Scientist: How does a nanobody hold a site where hydrophobic side chains lie among lysines, arginines and acidic residues? That is the problem on this DUF2577 domain-containing protein from Eubacteriales.

The target sequence is MFLPEIQLSIKNYLETIKLTDYVYGEITSLSPLRIKIDQKLELPDSVIILTSNVIEKKIIVGVEEITINEGLQINDKVILLRVEKGQKFIVLSKVV

The starting nanobody is EVQLVESGGGLVQAGGSLRLSCVASGIIIEDDAMAWYRQPPGNERDWVATIYEDIILYADSVKGRFTVSRDNAKNTLYLQMNSLEPEDTATYYCWDQDSDIWGQGTLVTVSS

The predicted pose of the binder on its target:
């Protein structure tokens, strides 16, 4: 009886402090950037932090411009870290 | 039939507080992603806060001063605004992301 009450209190505390966790998302818009998590919540772009892994990169080889990372595209699946007490989301990478 | 109605706006001095309400009818908002936006005079509509289950997000400009909450029994979304500044002057809109329904807005004017 007493132990379950303590366990519930600890569970509630941990949920309140919003420890770092990951979520999956889908790109729904690029301009402005929108990412839907949990198949329902569309994140505003001001809480999204991009990593270099998901930004378009091009290089010049001779006279040609070659894209080595196409960046994010509509319907891409991504993995995000939820950080800063759940207020920000870091886009780590696309997933396949 | 389905509508969101904001209320609680008005004129307030800087440093003051207001609580906005958004009452939903025709839909149940308990499980919906809900948000507050604001449109300053002559400007675009800006995101203020979002609530979805236990996920609550704030724009950097209002973090620590504004608090979003909901009362599921009253089918109502709230925005508690504290330490108001003249830059908070705007028409405030409530939005149900799931139904893509906006309220008509309530004007908040913060005088210096």
């Amino acid at each position: 009886m007493f132990l379950p009450e303590i366990q519930l209190s600890i569970k509630n505390y941990l949920e309140t402090i919003k420890l770092t966790d990951y979520v999956y998302g889908e790109i729904t818009s690029l301009s402005p950037l929108r990412i839907k998590i949990d198949q329902k919540l569309e994140l505003p772009d001001s809480v999204i932090i991009l990593t270099s892994n998901v930004i378009e990169k091009k290089i010049i080889v001779g006279v040609e411009e070659i894209t080595i990372n196409e960046g994010l595209q509509i319907n891409d699946k991504v993995i995000l870290l939820r950080v800063e007490k759940g207020q920000k989301f870091i886009v780590l990478s696309k997933v396949v | 039939e389905v509508q969101l109605v904001e209320s609680g706006g008005g004129l307030v001095q800087a440093g003051g507080s207001l609580r906005l309400s958004c009452v939903a009818s025709g839909i149940i908002i308990e499980d919906d992603a809900m948000a507050w936006y604001r449109q300053p005079p002559g400007n675009e509509r800006d995101w203020v806060a979002t609530i979805y289950e236990d996920i609550i997000l704030y724009a950097d400009s209002v973090k620590g001063r504004f608090t979003v909450s909901r009362d599921n029994a009253k089918n109502t979304l709230y925005l508690q605004m504290n330490s108001l500044e003249p830059e908070d002057t705007a028409t405030y809109y409530c939005w149900d992301q799931d139904s893509d329904i906006w309220g008509q807005g309530t004007l908040v004017t913060v005088s210096s």

Colleague: It has to cover the greasy parts while accommodating the charges. The structures and binding outcomes here are all computed, with nothing measured. Numbering is sequential along each chain, not by an antibody scheme, and every mutation is in the binder.

Scientist: A33, in CDR1, only grazes target K40 and L41. Say we put in A to Y at position 33. Is a gain, a loss or no real change in binding predicted?

Colleague: A large loss. The design has no reliable bound pose, so its contacts are unknown. Tyrosine may be too big for the space alanine occupies.

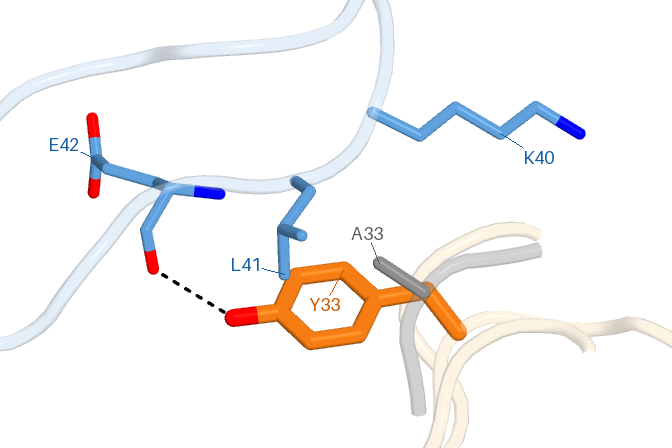
A to Y at position 33 near target K40, L41 and E42, with the old side chain gray, the new one orange and target residues blue. These views use one predicted model apiece and draw its polar contacts as dashes; the text follows the consensus of the predictions, so the two can differ.

Scientist: I55, in CDR2, rests against target L41 and R82. Would I to S at position 55 be a predicted gain or loss?

Colleague: A large loss, with no convincing placement on the target. Serine is small and polar, so it probably cannot cover the leucine and the arginine's hydrocarbon stem.

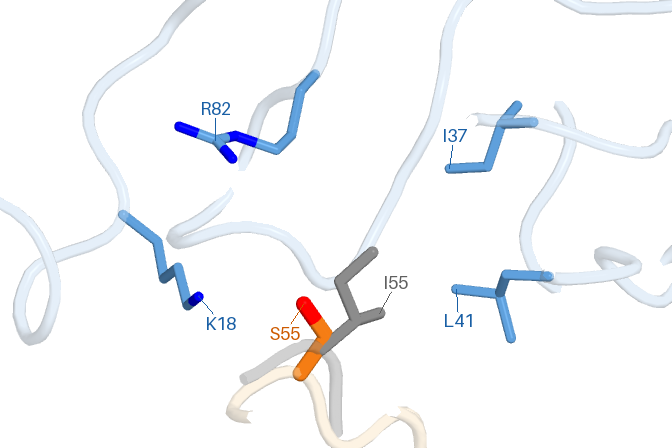
I to S at position 55, with target K18, I37, L41 and R82.

Scientist: Take the same isoleucine, beside L41 and R82. Tell me whether I to D at position 55 leaves modelled binding better or worse.

Colleague: Worse, and the pose is uncertain. Aspartate could in principle pair with an arginine, but that apparently doesn't repay the lost hydrophobic surface.

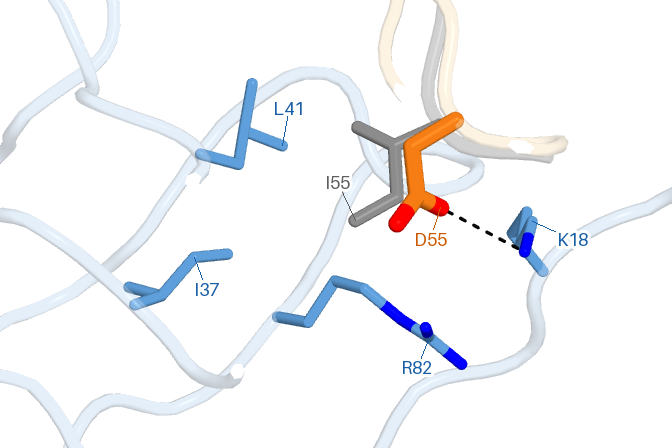
I to D at position 55, with target K18, I37, L41 and R82.

Scientist: Y58, in CDR2, makes a backbone hydrogen bond to target Q87. With Y to H at position 58, is the design predicted to bind tighter or looser?

Colleague: Looser, with no dependable pose. Histidine can offer the same backbone bond, so the contacts don't explain this result.

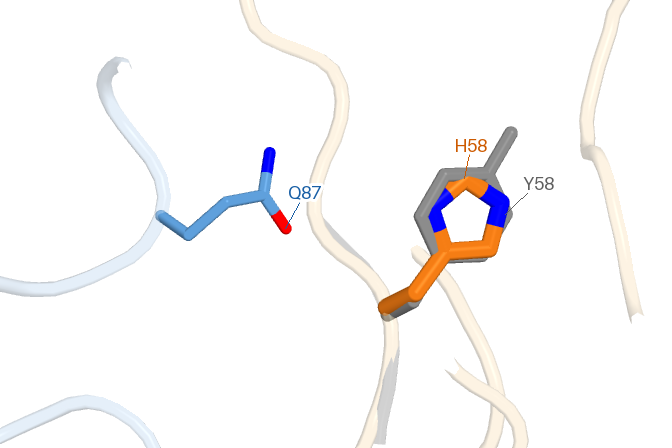
Y to H at position 58, with target Q87.

Scientist: Staying with that tyrosine and its bond to Q87, would you expect Y to F at position 58 to destabilise the complex?

Colleague: No, stability likely stays the same. F58 keeps the backbone bond, which suggests the tyrosine hydroxyl adds little. We keep the starting design.

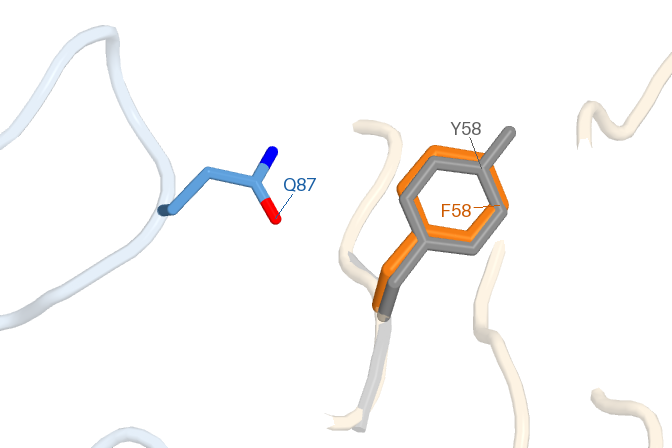
Y to F at position 58, with target Q87.

Scientist: L57, also in CDR2, sits against target Q87 and F89. Suppose we make L to I at position 57. What happens to predicted binding?

Colleague: A large loss, and no trustworthy complex emerges. Isoleucine is the same size but branches nearer the backbone, so shape may matter here as well as hydrophobicity.

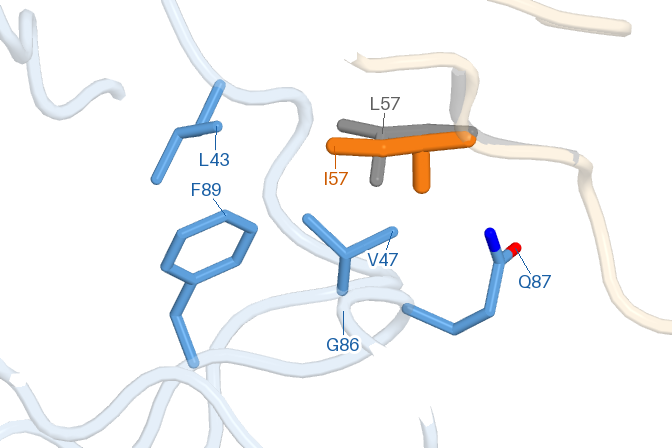
L to I at position 57, laid onto the earlier design's pose, with target L43, V47, G86, Q87 and F89.

Scientist: T50, in CDR2, just brushes target L41. Is T to R at position 50 a gain or a loss in the model?

Colleague: A loss. R50 hydrogen-bonds to the backbone of target E42 and meets target P44, but its positive charge approaches target R34. Binder Q97 also loses its backbone bond and packing with E42. Repulsion and that disruption probably outweigh the new contacts.

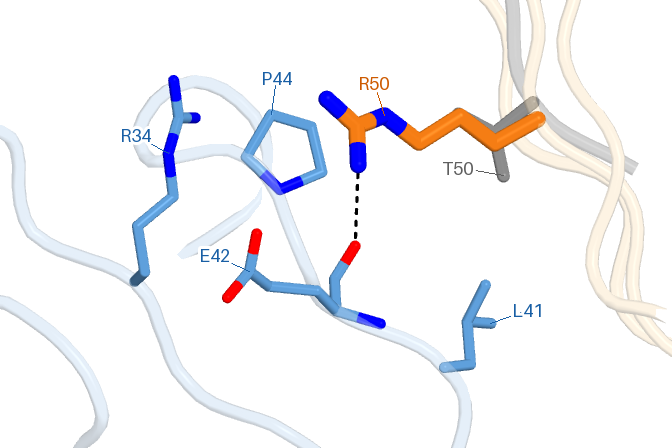
T to R at position 50, with target R34, L41, E42 and P44.

Scientist: Back to A33, lightly touching target K40 and L41. Does A to M at position 33 make predicted binding better or worse than the best design so far?

Colleague: Far worse, with no credible pose. Even a flexible side chain seems to need more room than this spot offers.

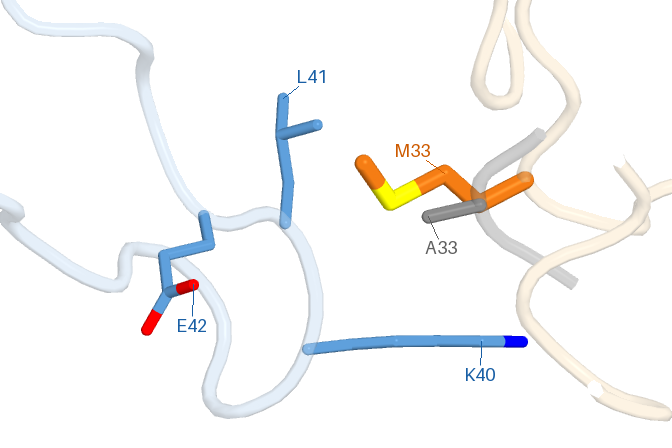
A to M at position 33, with target K40, L41 and E42.

Scientist: I55 still lies on target L41 and R82. Does I to Y at position 55 give a tighter or a looser binder in the model?

Colleague: Tighter, and this becomes the best design so far. Y55 keeps both contacts, reaches target I37, D38 and F89, and hydrogen-bonds to D38. Binder D54 also gains a backbone bond to R82. The broad ring probably covers a hydrophobic patch that isoleucine only partly fills and that serine and aspartate suit poorly.

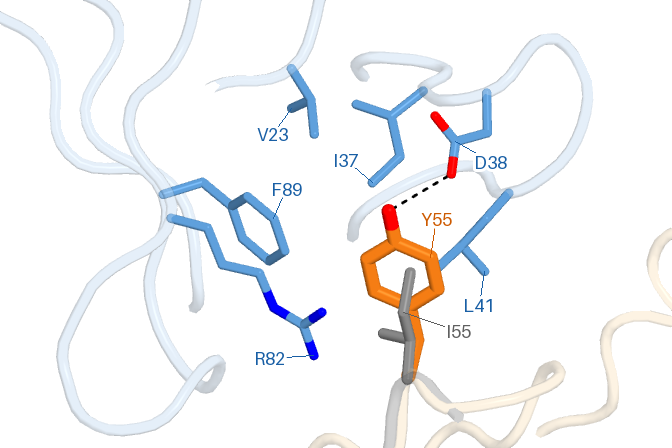
I to Y at position 55, with target V23, I37, D38, L41, R82 and F89.

Scientist: With Y55 carried forward, A33 still only skims target K40 and L41. Would you expect A to P at position 33 to destabilise the complex?

Colleague: No, it is likely stabilised, making this the best design so far. P33 nestles against both residues. Its compact ring seems to close a gap too small for tyrosine or methionine, and it may also stiffen CDR1.

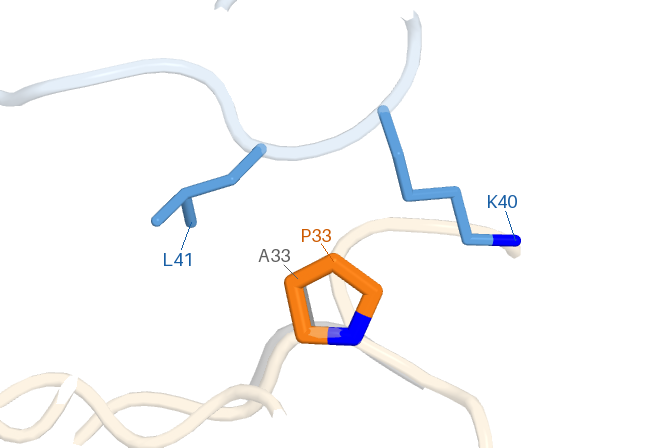
A to P at position 33, with target K40 and L41.

Scientist: We now carry Y55 and P33, the proline resting on target K40 and L41. Say we introduce P to W at position 33. Predicted gain, loss or no real change?

Colleague: A large loss. W33 contacts K40, L41 and also target E42, and binder K63 gains a salt bridge with target E84. But binder Q97 loses its hydrogen bonds to the backbone of K40 and E42. The bulky ring probably crowds it out, so touching more residues doesn't help.

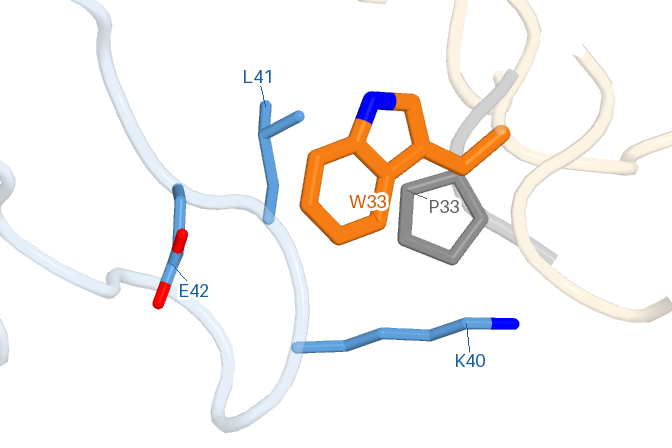
P to W at position 33, with target K40, L41 and E42.

Scientist: D54, in CDR2, has a salt bridge with target K18 and a backbone bond to target R82. Would D to E at position 54 be a gain or a loss for modelled binding?

Colleague: Neither one, so D54 stays. The longer glutamate makes only glancing contact with both residues, which suggests those two interactions contribute little overall.

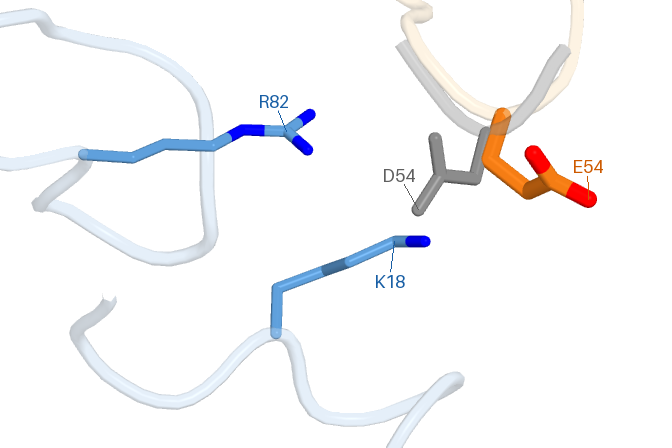
D to E at position 54, with target K18 and R82.

Scientist: Y52, in CDR2, leans on target K40 and L41. Tell me whether Y to A at position 52 is predicted to bind better or worse.

Colleague: Neither; binding looks about equal, and Y52 stays. A52 still meets L41, while binder P33 loses K40 and Y55 loses target D38. In exchange, binder E53 forms a salt bridge with K40, and target K18 gains a backbone bond with D54 and packing from Y55. The loop seems to compensate by rearranging.

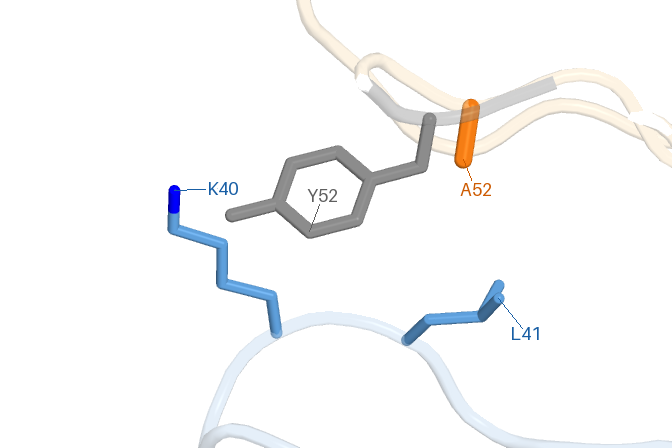
Y to A at position 52, with target K40 and L41.

Scientist: Start again from Y52 on K40 and L41. Relative to the best design so far, is Y to R at position 52 predicted to be tighter or looser?

Colleague: Much looser. R52 still contacts both, but sets a positive charge beside K40. Binder Y55 leaves target I37 and D38 for target K18 and G86, hydrogen-bonding to the glycine's backbone. Since alanine is tolerated, the likely cause is arginine's charge, not the missing ring.

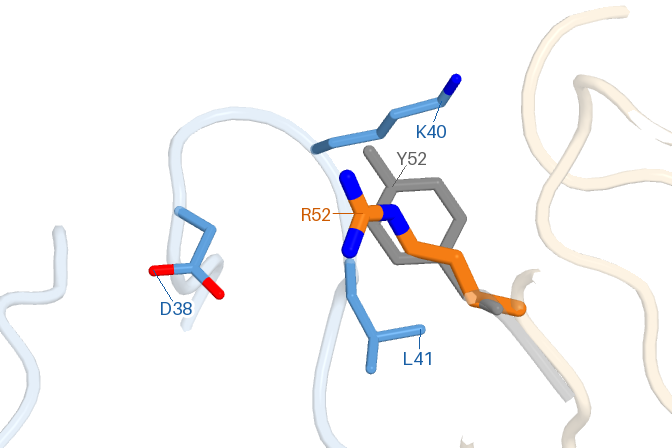
Y to R at position 52, with target D38, K40 and L41.

Scientist: Y58 still has its backbone bond to target Q87. With P33 and Y55 present, would you expect Y to H at position 58 to destabilise the complex?

Colleague: No, stability likely stays the same, and we keep Y58. H58 preserves the bond, and binder K63 no longer sits near the like charge of target K88. This mutation hurt the starting design, so perhaps the improved interface makes it easier to absorb.

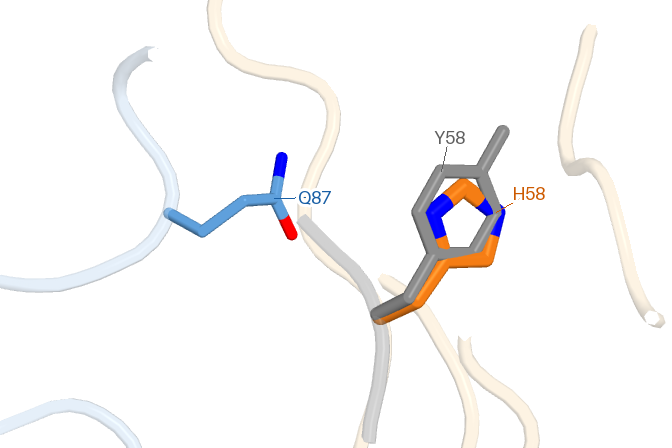
Y to H at position 58, with target Q87.

Scientist: D98, in CDR3, forms a salt bridge with target K40. Suppose we make D to W at position 98. What is the predicted effect on binding?

Colleague: A large loss, with no well-defined pose. Tryptophan removes the lysine's charge partner and adds bulk, and either could be responsible.

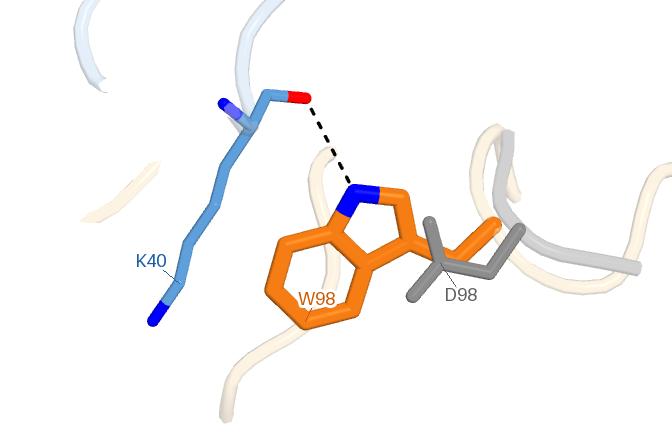
D to W at position 98, with target K40.

Scientist: L57 remains against target Q87 and F89. Would L to F at position 57 be a computed gain or loss?

Colleague: A large loss, and the binder cannot be placed reliably. Together with the isoleucine result, this suggests a snug space that matches leucine's shape.

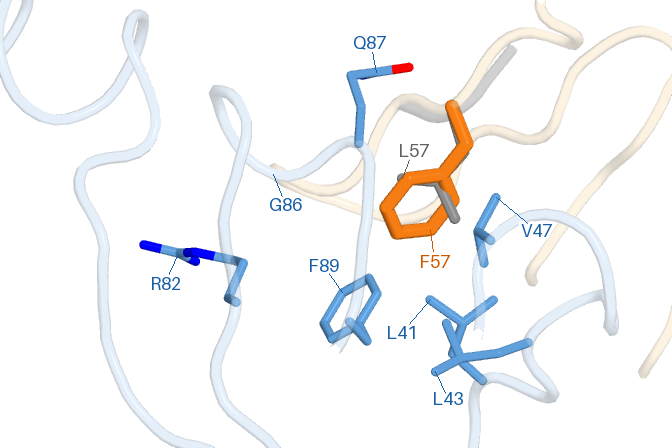
L to F at position 57, with target L41, L43, V47, R82, G86, Q87 and F89.

Scientist: Return to Y52, against target K40 and L41. Does Y to G at position 52 leave predicted binding better or worse?

Colleague: Neither; it looks about equal, so Y52 stays. G52 has no consistent target contact, binder Y55 loses target D38, and L57 loses target F89. As with alanine, E53 pairs with K40 while D54 and Y55 make new contacts with target K18, probably offsetting the losses.

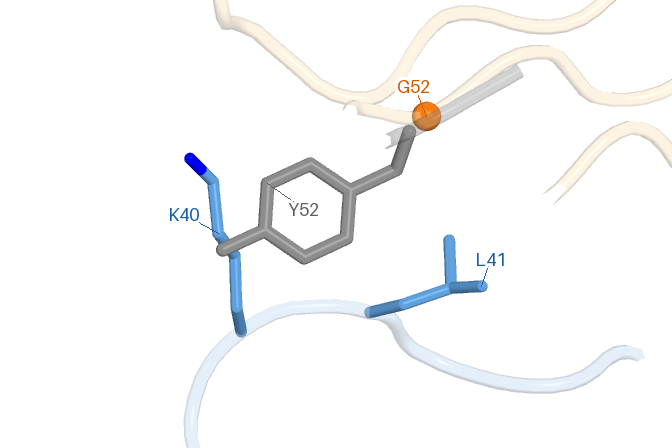
Y to G at position 52, with target K40 and L41.

Scientist: Which design is best overall?

Colleague: The one with I to Y at position 55 and A to P at position 33. It is predicted to bind far better than the start, though confidence in its interface is only moderate.

Its sequence is EVQLVESGGGLVQAGGSLRLSCVASGIIIEDDPMAWYRQPPGNERDWVATIYEDYILYADSVKGRFTVSRDNAKNTLYLQMNSLEPEDTATYYCWDQDSDIWGQGTLVTVSS

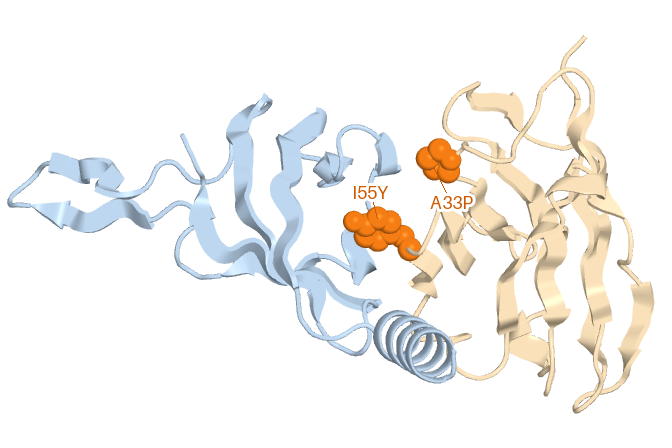
The whole final complex, with the target pale blue, the binder pale orange and the side chains that differ from the start as orange spheres.

Scientist: So what does this target want from a binder?

Colleague: The predictions favor well-fitted packing around target L41 and F89. That means tyrosine at binder position 55 to span the hydrophobic patch, compact proline at 33 against target K40 and L41, and leucine at 57. They also favor keeping D98 paired with K40 and leaving Q97 room to reach the backbone of K40 and E42. Binder I56 and Y58 supply backbone bonds to target Q87. In the framework, W47 covers target P44 and V47 and D60 pairs with target K88, though neither is varied here.

There is some latitude for alanine or glycine at 52, glutamate at 54, and phenylalanine or, depending on the background, histidine at 58. The predictions argue against long or bulky side chains at 33, small polar ones at 55, isoleucine or phenylalanine at 57, tryptophan at 98, and arginine at 50 or 52, where it faces the target's own positive charges.